# A nanobody interface on a PadR domain protein

The starting design is a 119-residue nanobody that rests all three CDR loops on a PadR N-terminal domain-containing transcription regulator from Actinomycetes. All structures and binding outcomes described here come from computation, and none has been measured.

Target sequence: MTEKPRFPASWQRAVLPLLLLDQLAAGPAHGYAIAKALESRGFDPFKGATLYPALAKLESSGAVSTTWEEGQGGPGRKVYELTSSGRAELADHKRLFSDFAKLAGS

Starting design: EVQLVESGGGLVQPGGSLTLSCAASGSLLDMVSVAWYRQAPGKKRELVAGIIGESDTKYMDSVKGRFTISRDNAKNSVYLQMNSLRAEDTAVYYCAASEWEDYSDFEYWGQGTLVTVSS

This is the structural model for those sequences.
């Protein structure tokens, strides 16, 4: 059996905002779905307590918007969606991250 | 993992007030959502109030303006302030908690505390 390479946890926490923007570029999603999608890509599992403050910060900056879907028998779910500002930030930050990686790894 | 224990139920006259408390045996810091449910005899259990994620608070329509949910993570406690109580508020009240904002079923439940509103 083969283990996937593991990145330092501090790196994953630092880039979490970029990961969230990138994941939402594929479409609107609720927080649990975002967390599971990131895990399936090989990132460490993020706790809800880590994920939701990061999403809230993106919402407050205007990069993400939210809507509330009503639930059956429960409180429902908040769905996150990338704004046009968030799409621009994602594109710009992907370029910046590529440049950063070349610089740090040289 | 958390265990929840409710207290503060009892008999109260219509128009009266009660404060329900829910003590957690573990840290509530990882519990992103907390809620109070109630179940009257012969009825389905229903959401009364919830603090969902960072900033969302939900109330059932019939209690809005009368009930207030709060949480104090330092005391590992969740509260329900119930004012202007009515006979229809008579039920067993349950505290619930979840690690997720969007989870439709709460993972952790208390045993319940009985509130009776009667003259």

Numbering is sequential along each chain and follows no antibody scheme. In CDR1, D30 forms a salt bridge with target K47, and V32 lies against the target's helical residues G48 and Y52. In CDR2, I52, D56 and K58 gather around target W68, while D56 also pairs with target K78. In CDR3, W100 meets target Y32, A35, G48 and Y52, E101 hydrogen-bonds to target Y52 and Y80, and D102 reaches target H30, G31 and R77. Binder L47, I52 and F106 touch target P75.

## CDR2 and the target's strands

The first mutant combines I to V at position 52 with K to H at position 58, and comes out ahead in the prediction. The smaller valine keeps target W68 but gives up P75, while position 58 moves from W68 to P75, where a histidine ring can lie against the proline. Binder D56 loses its salt bridge, but E99 and E101 gain hydrogen bonds to the backbones of target G48 and K78, respectively. CDR3 may therefore sit better, although neither edit can be credited alone. This mutant becomes the template, the best design so far and the basis for further edits.

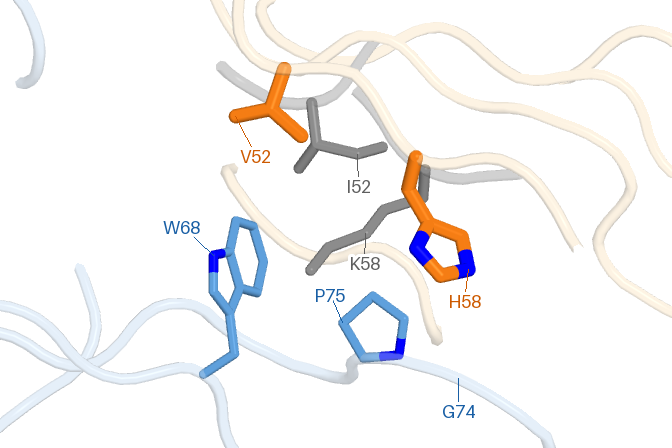
I to V at position 52 and K to H at position 58, with old side chains gray, new ones orange, and target W68, G74 and P75 blue. Dashes in these pictures mark polar contacts in a single prediction; the text follows the consensus of the predictions, so the two can differ.

## CDR3 and its neighbours at the helical surface

S to T at position 98 also comes out ahead in the prediction and joins the template. Neither side chain makes a lasting contact with the target, so contacts do not explain the gain. Threonine's branched side chain might steady the base of CDR3.

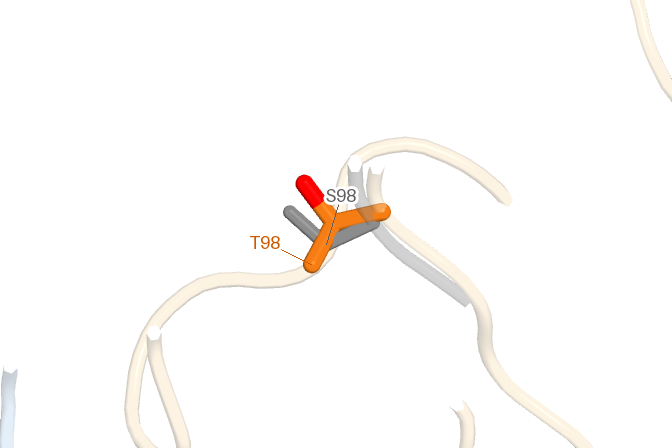
S to T at position 98, with no target residue near enough to draw.

W to Y at position 100, together with E to A at position 101, comes out far behind, and the mutant cannot be placed reliably on the target. In the template, W100 spans target G31, Y32, A35, G48 and Y52, while E101 links target Y52 to the strand residues K78 and Y80. Tyrosine offers a smaller ring and alanine has no carboxylate, so either loss could matter.

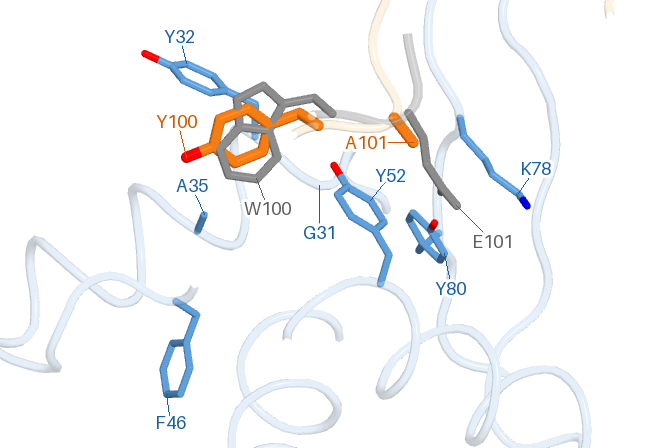
W to Y at position 100 and E to A at position 101, near target Y32, A35, Y52, K78 and Y80.

On its own, W to L at position 100 falls far behind in the prediction, again without a dependable pose. Leucine is hydrophobic too, which suggests that this helical surface needs the breadth of the flat indole ring, well suited to lying over glycine and alanine.

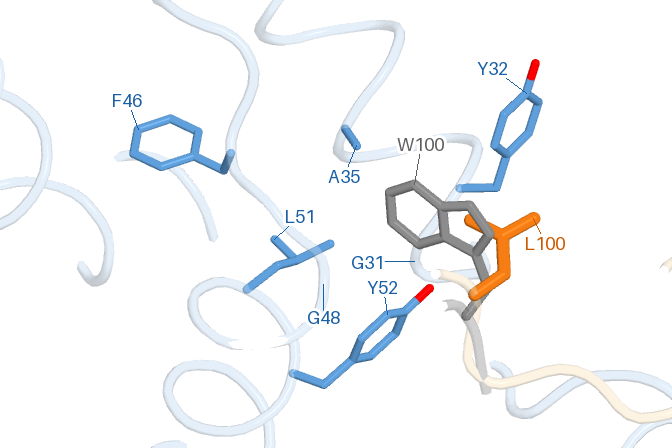
W to L at position 100, among target G31, Y32, A35, G48 and Y52.

Pairing D to V at position 56 with D to N at position 102 puts the mutant far behind. Position 56 loses target W68, and position 102 trades packing against target R77 for a glancing touch on G76. Binder E101 also loses its backbone bond to target K78. Removing a negative charge beside arginine is a plausible cost, but the edits are not separated.

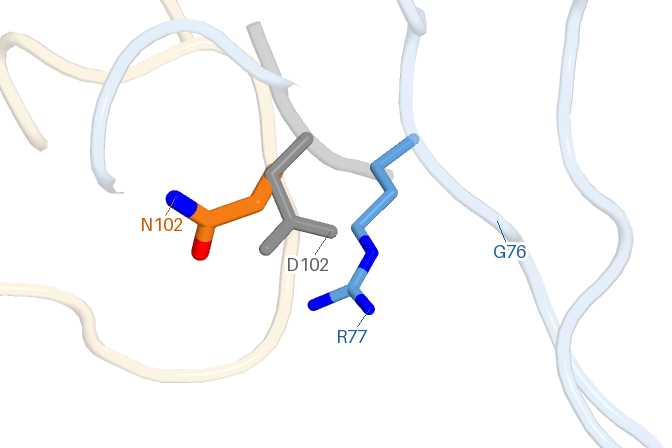
D to N at position 102, beside target G76 and R77.

D to N at position 56 with E to L at position 99 comes out far behind, with no trustworthy placement. In the template, D56 rests on target W68, and E99 only grazes target K47, G48 and Y52. Both edits remove an acid, which may weaken the predicted attraction to a site bearing lysines and arginine.

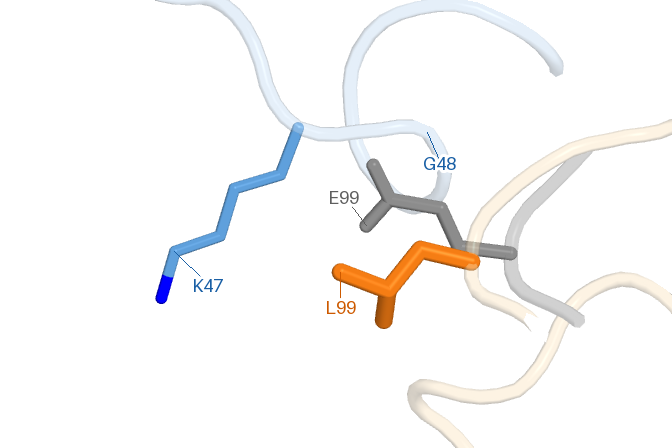
E to L at position 99, beside target K47 and G48.

In CDR1, V to Y at position 32 comes out behind in the prediction. Valine lies against target Y52, whereas the new tyrosine finds no stable partner and the nanobody shifts. Binder L47, H58 and D61 pick up contacts, but V52 and D56 leave target W68, and E101 loses its backbone bond to target K78. The ring is probably too bulky for the original fit.

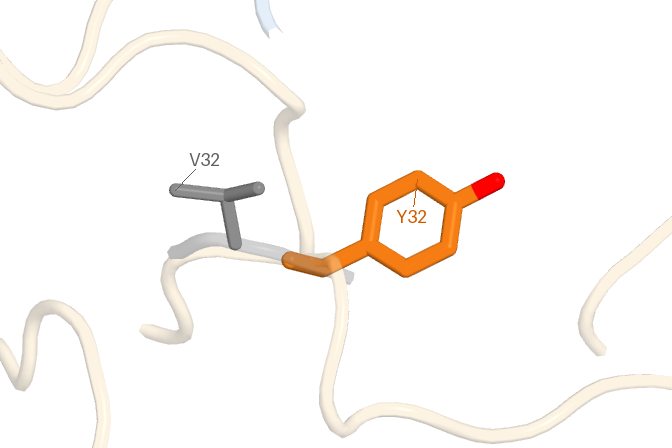
V to Y at position 32, with the old binder laid onto the new pose and no target residue near enough to draw.

The prediction puts E to Y at position 99 far behind, and no reliable pose emerges. The light contacts of E99 hardly account for so large a drop. Since tyrosine, like leucine, removes a negative charge near target K47, an electrostatic role is a reasonable inference.

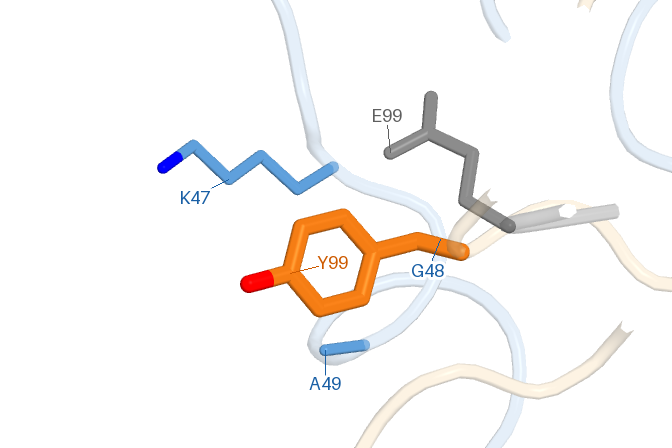
E to Y at position 99, beside target K47, G48 and A49.

With V to L at position 34 and D to N at position 105, the mutant comes out ahead, and both edits enter the template. Neither position holds a steady target contact before or after. However, binder E99 now settles against target K47 and G48, while D56 leaves target W68. The benefit seems indirect, perhaps through loop shape, and cannot be assigned to either edit.

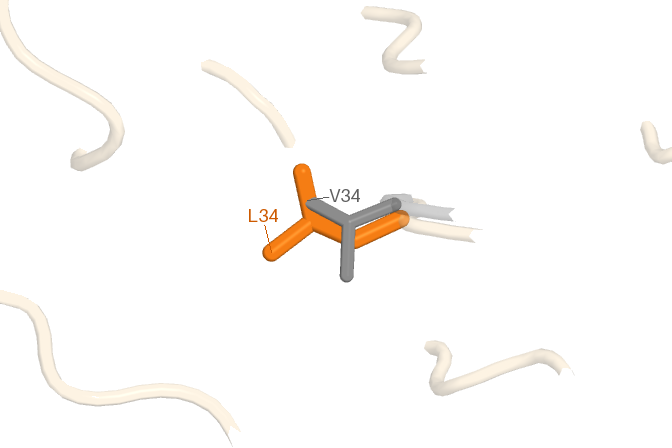
V to L at position 34, with no target residue near enough to draw.

## CDR3 along the target's strands

Y to V at position 103 plus S to M at position 104 lands far behind in the prediction, leaving the pose uncertain. The template's Y103 lies against target W68 and P75 and bonds backbone to backbone with G76, while S104 brushes target G76 and R77. Valine may be too short to replace the ring, or methionine too large to fit beside the strand.

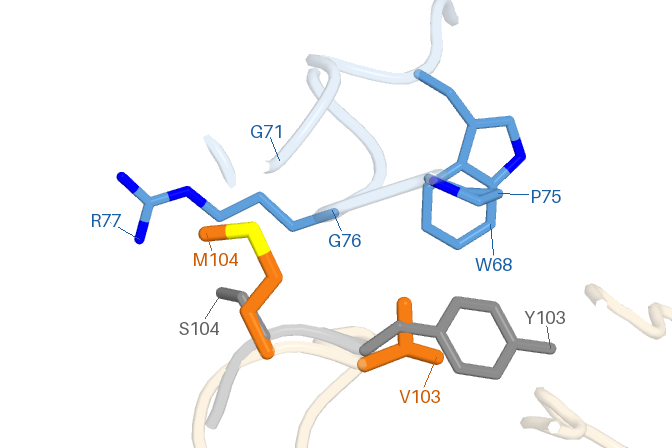
Y to V at position 103 and S to M at position 104, near target W68, P75, G76 and R77.

E to D at position 101 comes out far behind, with no convincing placement. Aspartate keeps the charge but is one methylene shorter. Glutamate's length therefore appears necessary to hydrogen-bond with target Y80 while lying along target Y52 and K78 and keeping its backbone bonds to both.

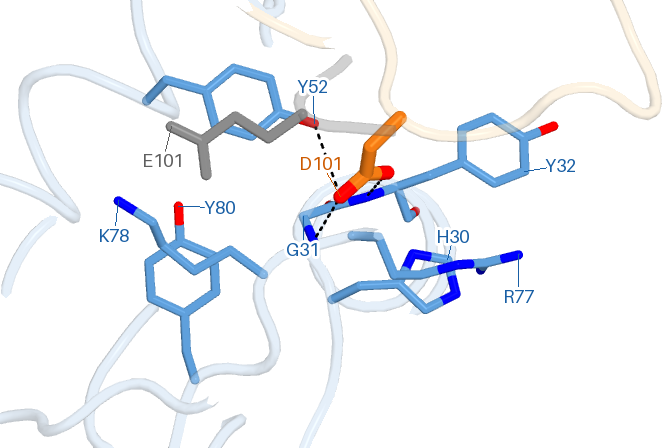
E to D at position 101, near target Y52, R77, K78 and Y80.

A mutant carrying L to S at position 29 and E to G at position 101 also falls far behind. Position 29 skims target A49 either way. Glycine keeps the backbone bond to target Y52 but loses the rest of glutamate's contacts, and binder W100 slips off target G31 and G48. Binder H58 and D102 gain target W68, evidently without compensating. The contacts point to position 101 as the likelier cause.

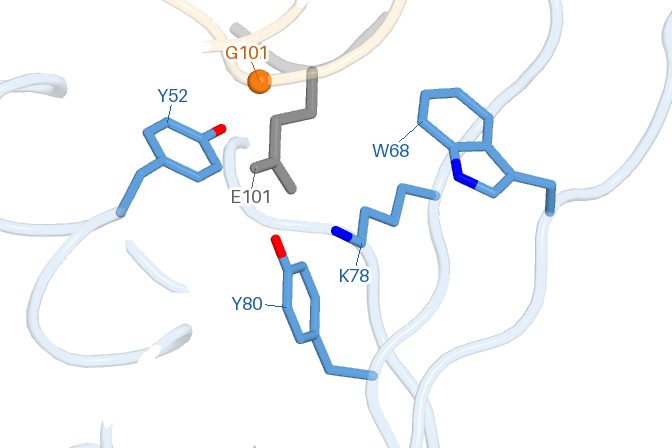
E to G at position 101, near target Y52, W68, K78 and Y80.

S to T at position 104 comes out ahead in the prediction and is carried into the template. Where serine only brushes target G76 and R77, threonine sits against G76. Its extra methyl group probably fills a little space beside the glycine while the hydroxyl is retained.

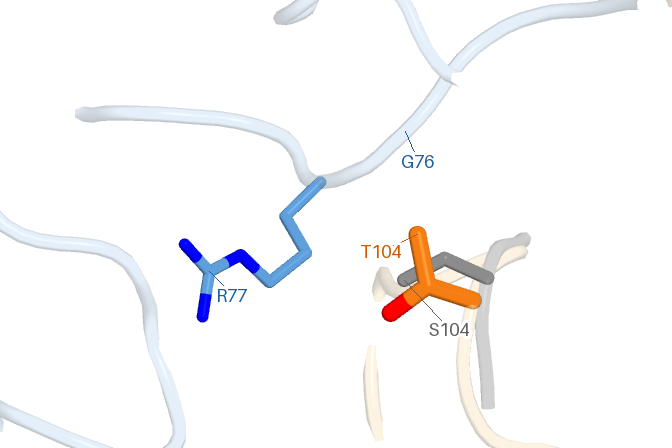
S to T at position 104, beside target G76 and R77.

Combining E to G at position 101 with T to S at position 104 leaves the mutant far behind. Glycine again keeps only the bond to target Y52, W100 again loses target G31 and G48, and the salt bridge from binder D30 to target K47 breaks. Serine exchanges packing on target G76 for a backbone bond, and new contacts from binder D56, H58 and D102 do not make up the difference. Undoing the threonine probably costs something, but the repeated pattern implicates glycine.

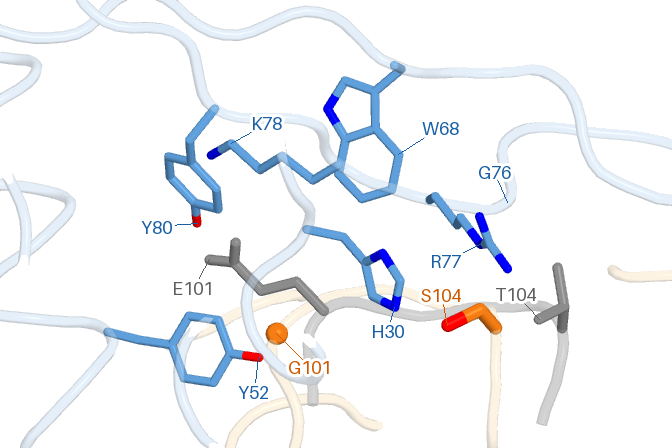
E to G at position 101 and T to S at position 104, near target Y52, G76, R77, K78 and Y80.

Y to K at position 103 comes out behind. Lysine preserves the contacts with target W68, P75 and G76, so the visible losses lie elsewhere. Binder H58 leaves target P75, and target Y52 loses its packing with W100 and its backbone bond from E101, although it gains binder V52. The aromatic ring may help hold neighbouring residues in place.

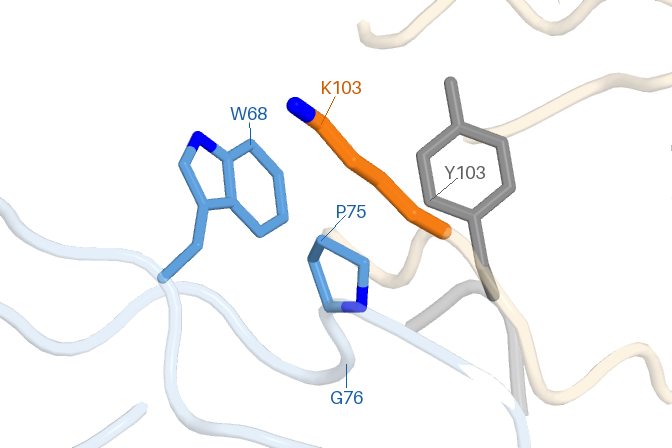
Y to K at position 103, with the old binder laid onto the new pose, beside target W68, P75 and G76.

E to Y at both positions 99 and 101 comes out far behind in the prediction, without a credible pose. The template's glutamates hydrogen-bond to the backbone of target G48 and to target Y80, respectively. Bulky, neutral rings probably cannot reproduce that arrangement, consistent with the single edits at each position.

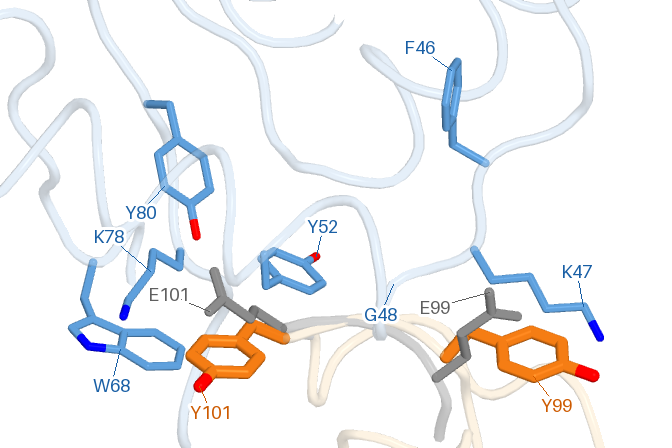
E to Y at positions 99 and 101, near target K47, G48, Y52, K78 and Y80.

## The interface as a whole

The best design is the template established by S to T at position 104. It carries L34, V52, H58, T98, T104 and N105, and comes out far ahead of the start in the prediction, with a confidently modelled interface.

Final design: EVQLVESGGGLVQPGGSLTLSCAASGSLLDMVSLAWYRQAPGKKRELVAGIVGESDTHYMDSVKGRFTISRDNAKNSVYLQMNSLRAEDTAVYYCAATEWEDYTNFEYWGQGTLVTVSS

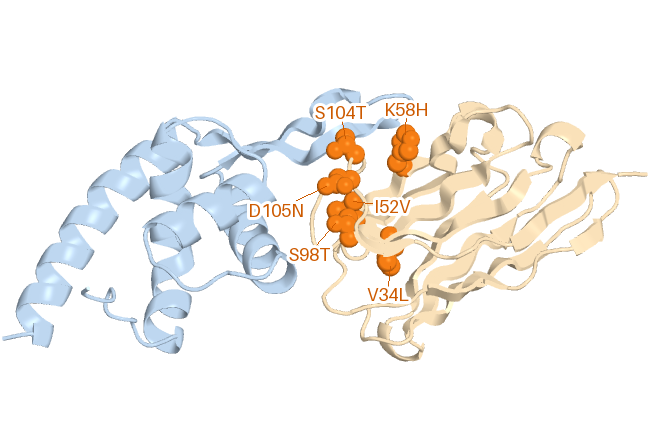
The final complex, with the target pale blue, the binder pale orange and side chains that differ from the start as orange spheres.

The predictions favor a binder whose CDR3 bridges the target's helices and strands. Its core is a broad tryptophan at position 100 on the helical surface and a full-length glutamate at 101 reaching target Y80. Glutamate at 99 suits target K47, and aspartate at 102 may suit target R77, though it is never changed alone. Tyrosine at 103 covers target W68 and P75, and a compact threonine at 104 fits against target G76.

Around this core, the favored binder keeps a small hydrophobic valine at 32 and the salt bridge from D30. V52 with H58, L34 with N105, and T98 alone all improve predicted binding, the last three residues without steady target contact. The predictions argue against shrinking W100 or E101, neutralizing E99, replacing the ring at 103, or adding a bulky ring at 32.